# Fitting a minibinder to a STY0301 family protein

How can a small protein cover oily side chains without stranding the charged ones beside them? This site, on a STY0301 family protein from the Telluria group, mixes methionines and aromatic rings with glutamates across strands and loops. All structures and binding outcomes here are computer predictions, not measurements.

Target: MKAALLAIILASGAVQAEVIDCPAKNSGARLIGAGMFEGDGKQYELMGEPKMVRGGHDVRFGFSGGEVRWIACWYEPTTARWYRVSASARHCILKQRTVESRQVTASVQCK

Starting binder, 75 residues: MYYELLIENLKSKKPYIHTAPQAAGLRQVVKQNVERGKLAPAALEAFDAADAGISQEPVVTREKGDWRLTLTRKP

Folding the sequences together gives this model.
């Protein structure tokens, strides 16, 4: 009698994308860009893989688990707004654009 | 006014791009990634050379070792 080992492949493919849009203004100051950081103290800015596109760039980040991660939205002259990334996120894409009025937009999508 | 840093490795051709409200924030990115082994110390030397020129020109490119760094000051 052959013992058939059933390999149950569970497709936990429910991908829940988290989207964080940097506000265009912060107390009147304009957005200039965004970045991703790692560490409880926000001490390490990550170097992702950029792709230049019309009007800006996309930056891709991949993670192993376990670290606290953040998005910084940078505003003139020296201000940041910080957003915590879900602990389950493994990939993020930062999209930054400059539009016709020299307005910067930035968003991060993580899954 | 803000700053943009383009980091290029002349052998791999793989770029990295960062923005910050101050050049000091970009220096910290370079320094920390040298400490983490992602960049060679030459990259920080190239940064400091570019930073020395940024008050005179809005775009400064400097090379050291295999690294080319372009610092841009934007209005």
């Amino acid at each position: 009698m052959k013992a058939a080992l059933l390999a149950i492949i569970l497709a936990s493919g429910a991908v829940q994308a988290e989207v964080i849009d940097c506000p265009a203004k912060n107390s009147g100051a304009r957005l200039i860009g965004a970045g991703m950081f790692e560490g409880d103290g926000k001490q390490y800015e990550l170097m992702g893989e950029p792709k230049m596109v019309r009007g800006g760039h996309d930056v891709r980040f991949g993670f192993s688990g376990g670290e606290v991660r953040w998005i910084a939205c940078w505003y003139e002259p020296t201000t940041a707004r910080w957003y915590r990334v879900s602990a389950s996120a493994r990939h993020c894409i930062l999209k930054q654009r400059t539009v016709e009025s020299r307005q910067v937009t930035a968003s991060v999508q993580c899954k | 006014m803000y700053y943009e840093l383009l980091i290029e490795n002349l052998k791999s051709k793989k770029p990295y791009i960062h923005t910050a409200p101050q050049a000091a924030g970009l220096r910290q990115v370079v320094k920390q990634n040298v400490e983490r082994g992602k960049l060679a110390p030459a990259a920080l030397e190239a940064f400091d050379a570019a930073d020395a020129g940024i008050s005179q020109e809005p775009v400064v490119t400097r090379e050291k070792g295999d690294w080319r760094l372009t610092l841009t000051r934007k209005p």

Each variant mutates the parent, the best binder so far, which stays in place unless a replacement is named.

## Variant 1

Q: Binder I17, in strand 2, rests against target P50 and H57. With I17V, is predicted binding tightened or loosened?

A: Loosened. Valine keeps both contacts and adds target M52, so the contacts do not explain the loss.

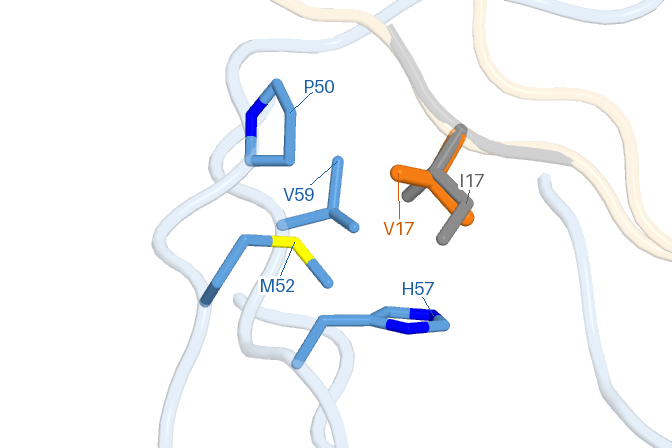
I17V beside target P50, M52 and H57, with the old side chain grey, the new one orange and target residues blue. Dashes in these pictures mark polar contacts in a single prediction; the text goes by what most predictions agree on, which may be fewer bonds.

## Variant 2

Q: Binder I7, in strand 1, grazes target M47. Is complex formation favoured or disfavoured by I7L?

A: Disfavoured, in the prediction. Leucine makes no lasting contact. Binder K14 gains a salt bridge to target E49, but binder Y16 leaves target G48 and binder H18 loses its hydrogen bond to target E45. The altered branching may shift strand 2.

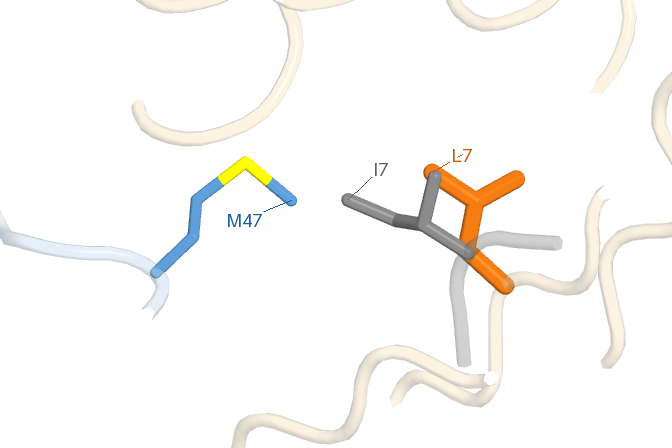
I7L near target M47.

## Variant 3

Q: Binder Q22, in a loop, lies against target T78. Does Q22R bring stronger predicted binding?

A: No; it roughly matches the parent. Arginine keeps that contact, and its charge apparently adds little.

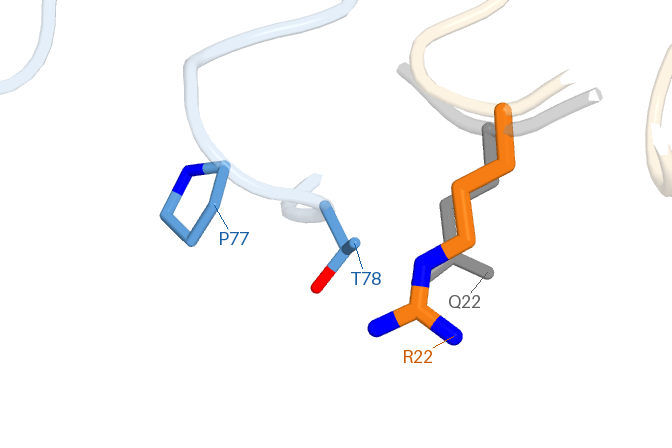
Q22R with target P77 and T78.

## Variant 4

Q: Binder T19, in strand 2, brushes target I32, G33, W74 and Q96. Does T19Q tighten or loosen modelled binding?

A: It loosens it, although glutamine hydrogen-bonds to target Q96. A long, flexible side chain may suit this spot less than compact threonine.

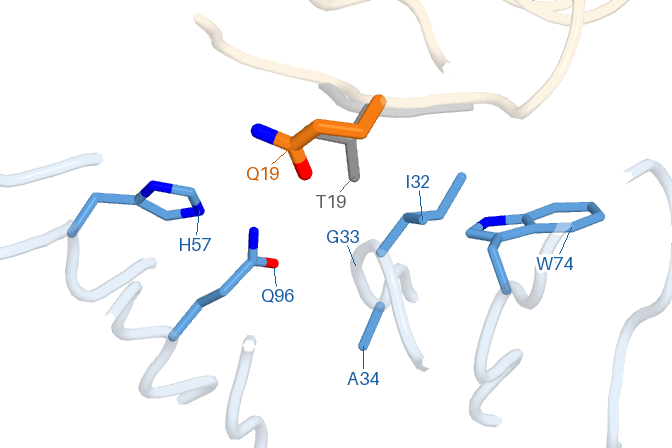
T19Q among target I32, G33, W74 and Q96.

## Variant 5

Q: Next to that threonine, binder A20 just reaches target I32. Does T19Q+A20I favour or disfavour the complex?

A: It is predicted to disfavour it. Both new residues touch only lightly, and binder M1, Q22 and P75 lose their contacts with target E76, T78 and R30, respectively. T19Q already fares worse alone, so isoleucine's share is unclear.

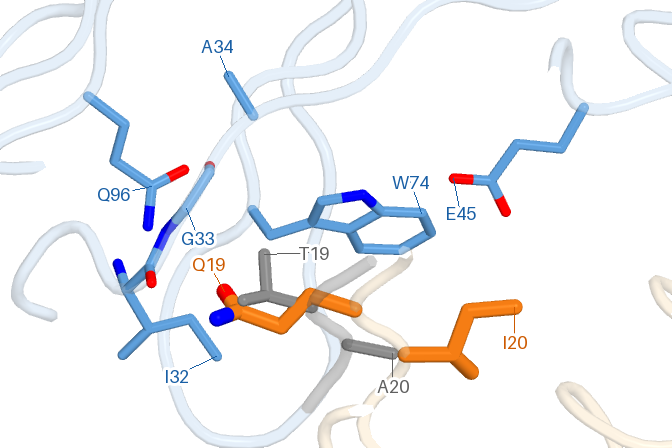
T19Q+A20I near target I32, E45, W74 and Q96.

## Variant 6

Q: Binder M1 makes a backbone hydrogen bond with target E76, while binder loop residue P21 nestles against target I32, W74 and T78. Should M1R+P21V bind more strongly than the parent?

A: No; predicted binding weakens sharply, and no reliable arrangement emerges. Losing proline's rigidity could be responsible, but the mutations are not separated here.

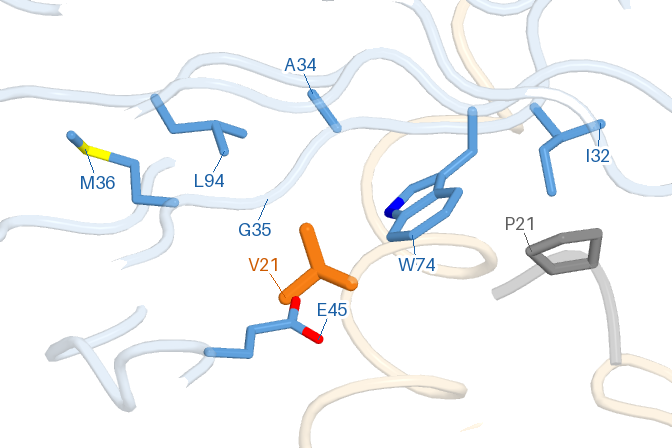
P21V, laid onto the parent's pose, near target I32, E45 and W74.

## Variant 7

Q: With P21I alone at that contact with target I32, W74 and T78, is binding tightened or loosened?

A: Greatly loosened, by the look of the prediction, with no dependable placement. Isoleucine is nonpolar too, so proline's ring shape or backbone restraint probably matters.

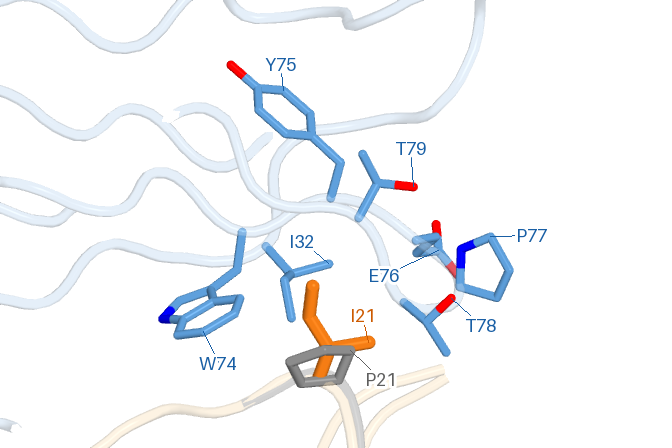
P21I, laid onto the parent's pose, beside target I32, W74 and T78.

## Variant 8

Q: Binder K14, in strand 2, touches target E49; binder A42, in helix 2, has no regular partner. Is the complex favoured or disfavoured by K14E+A42E?

A: Disfavoured, as computed. Neither glutamate holds a contact. Repulsion between binder E14 and target E49 is plausible, though A42E may contribute.

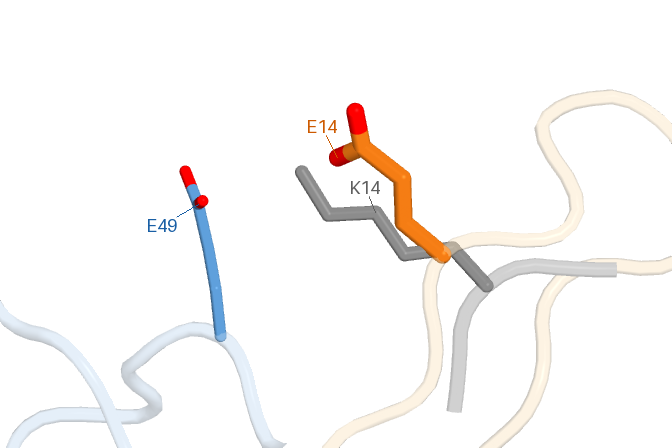
K14E near target E49.

## Variant 9

Q: Binder Y16, in strand 2, covers target M47 and G48. Does Y16F strengthen predicted binding?

A: No, it weakens it. Phenylalanine keeps both contacts, leaving the hydroxyl's apparent value unexplained.

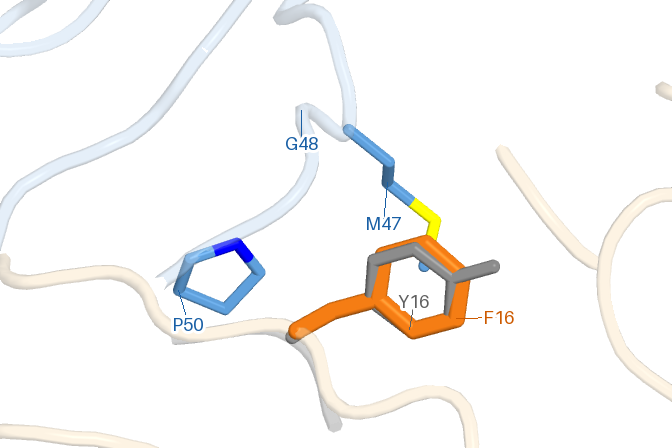
Y16F with target M47, G48 and P50.

## Variant 10

Q: Binder N33, in helix 1, leans on target M47. With N33D, is modelled binding tighter or looser?

A: Far looser, and the binder's position becomes uncertain. Aspartate has nearly the same shape, so the likely cost is a negative charge against methionine and near target E45.

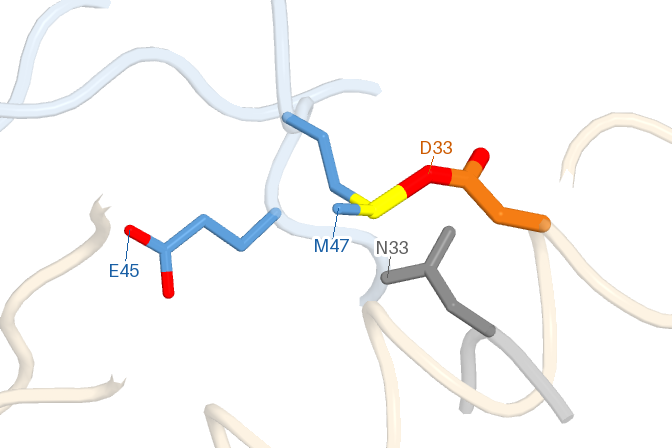
N33D near target E45 and M47.

## Variant 11

Q: Binder Y2, in strand 1, contacts target I32. Binder H18, in strand 2, hydrogen-bonds to target E45 and touches M47. Does Y2L+H18Y favour or disfavour association?

A: It strongly disfavours it in the prediction, leaving no trustworthy complex. This pair alone cannot show which mutation is responsible.

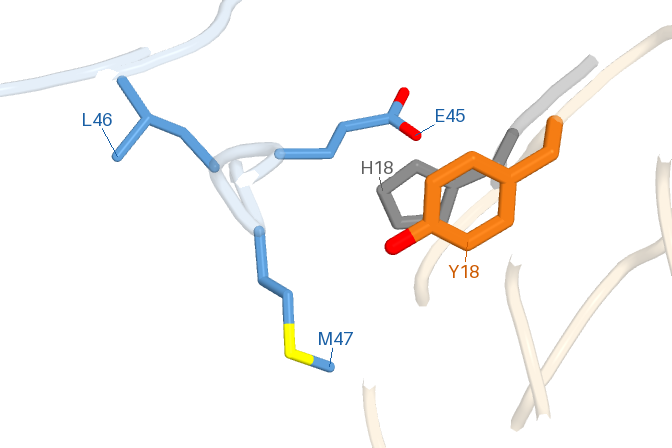
H18Y beside target E45, L46 and M47.

## Variant 12

Q: Binder P21 sits against target I32, W74 and T78. Does P21D produce stronger binding than the parent's?

A: No; predicted binding falls steeply, without a credible docking position. Charge probably suits this patch poorly, but isoleucine's similar result points to the loss of proline itself.

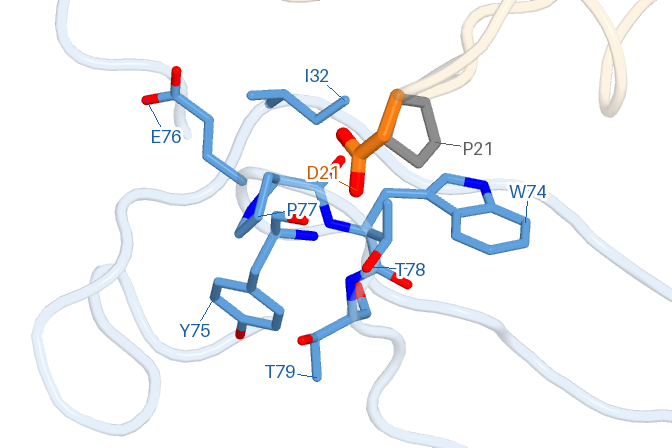
P21D, laid onto the parent's pose, beside target I32, W74 and T78.

## Variant 13

Q: Binder G25, in helix 1, has no persistent target contact. With G25F, is predicted binding tightened or loosened?

A: Tightened. Phenylalanine meets target W74, probably burying aromatic surface that glycine leaves open. Binder K14 also gains a salt bridge to target E49, while binder Y16 leaves target G48. This variant becomes the parent.

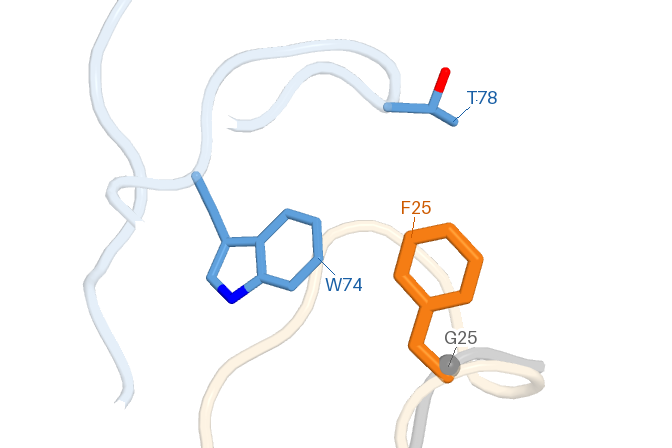
G25F with target W74 and T78.

## Variant 14

Q: Binder A20, in strand 2, skims target I32. Is complex formation favoured or disfavoured by A20L?

A: Heavily disfavoured, as modelled. Leucine only brushes target I32 and W74. Binder F25 gains target T78, but binder T19 loses the hydrogen bond it makes to target Q96 in this parent. Branched, nonpolar bulk may unsettle the strand.

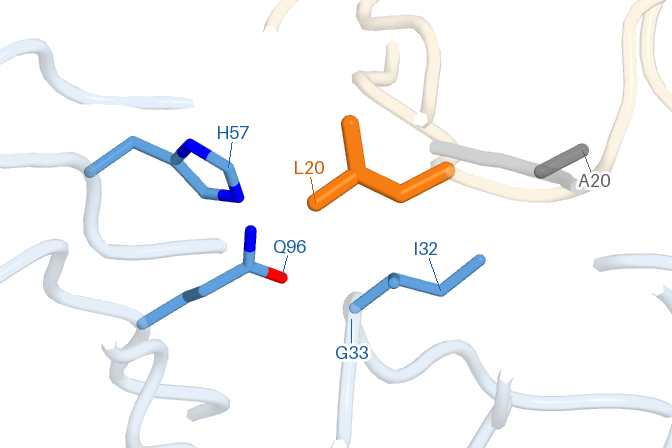
A20L near target I32, G33, H57 and Q96.

## Variant 15

Q: Binder Y2 lies on target I32. Does Y2L alone give stronger predicted binding?

A: No; binding is predicted to be much weaker, with no settled pose. Leucine apparently cannot replace the broad tyrosine ring. This could also account for variant 11, leaving H18Y's effect unknown.

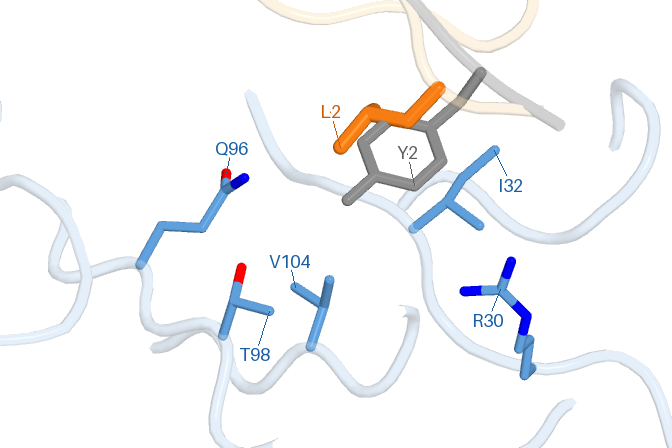
Y2L near target R30, I32 and V104.

## Variant 16

Q: Binder T19 hydrogen-bonds to target Q96. Does T19V tighten or loosen computed binding?

A: It loosens it. Valine touches target G33 but cannot make that bond. Taken with T19Q, this suggests that both small size and polarity matter.

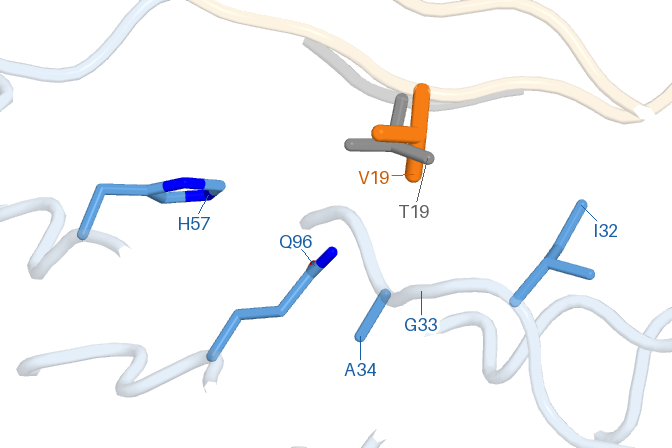
T19V among target I32, G33 and Q96.

## Variant 17

Q: Binder P15, in strand 2, rests on target P50. Is the complex favoured or disfavoured by P15R?

A: Favoured, in the prediction, even though binder K14 loses its salt bridge to target E49. Arginine lies against target M52 instead of P50; its long reach, or relief of proline's strain on the strand, may help. This variant becomes the parent.

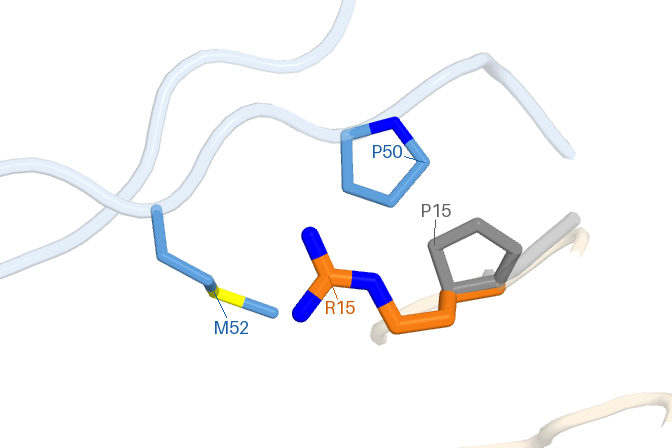
P15R with target P50 and M52.

## Variant 18

Q: Binder R36, in helix 1, forms a salt bridge with target E38 and touches Y44. Should R36Q bind more strongly than the parent?

A: No, predicted binding weakens. Glutamine keeps the contact with target Y44 but loses the charge pairing, the likely cost.

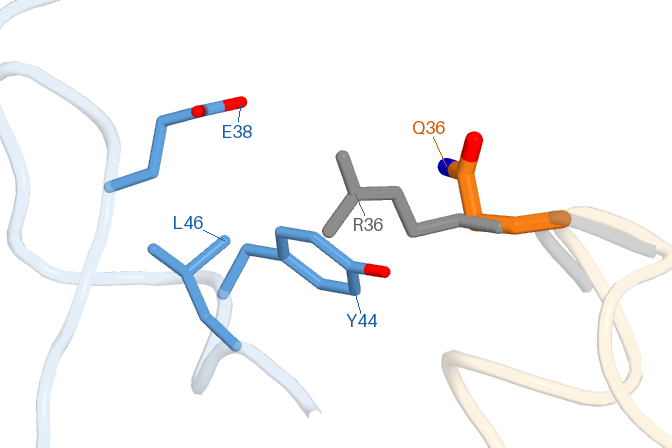
R36Q near target E38, Y44 and L46.

## Variant 19

Q: Binder H18 hydrogen-bonds to target E45 and contacts M47, while binder A20 grazes target I32. With H18F+A20K, is predicted binding tightened or loosened?

A: Tightened. Phenylalanine lies against target E45 and M47, while lysine forms a salt bridge with E45 and runs along W74. Binder P21 and Q22 gain target P77, and binder F25 gains target T78; binder V29 and Q32 leave target E45 and Y44, respectively.

Lysine, slender and charged unlike leucine or isoleucine, may take over histidine's polar role. Neither mutation is tested alone, so the credit belongs to the pair, and both are kept.

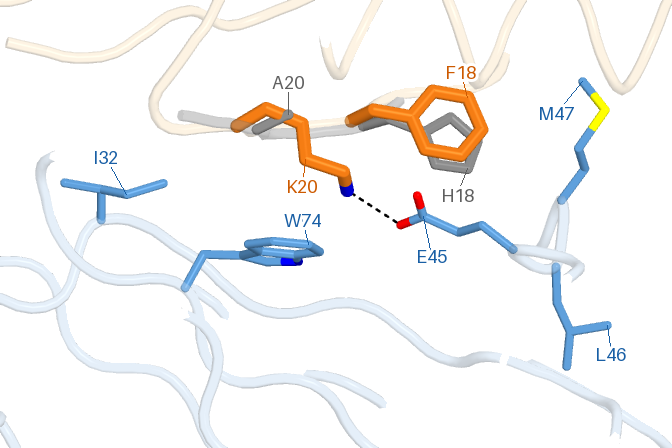
H18F+A20K with target E45, M47 and W74.

## What this target wants

The best design carries P15R+H18F+A20K+G25F and is predicted to bind far better than the start, with a confidently modelled interface.

Final binder: MYYELLIENLKSKKRYIFTKPQAAFLRQVVKQNVERGKLAPAALEAFDAADAGISQEPVVTREKGDWRLTLTRKP

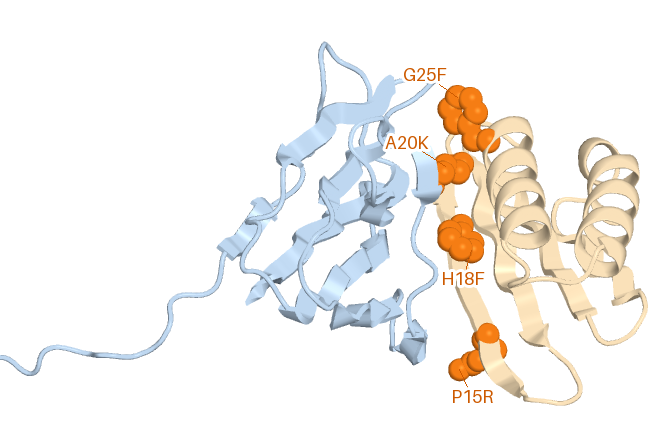
The final complex, with the target pale blue, the binder pale orange and the changed side chains as orange spheres.

Around target I32, W74 and T78, the predictions favour rings on the binder: tyrosine at 2, proline at 21 and phenylalanine at 25. Along strand 2, they favour arginine at 15, tyrosine at 16, isoleucine at 17 and small, polar threonine at 19, facing target Q96. Binder F18 and K20 together suit target M47 and E45, offering a nonpolar face and a countercharge.

In helix 1, neutral asparagine is preferred to aspartate at 33. Arginine is preferred to glutamine at 36, although its salt bridge is absent from the final model. Position 22 accepts either glutamine or arginine.

The predictions argue against replacing binder Y2 or P21, putting branched nonpolar bulk at 20, or adding negative charge near the target's glutamates. Even conservative swaps at 7, 16 and 17 fare worse, so neither similar chemistry nor an extra contact ensures better predicted binding.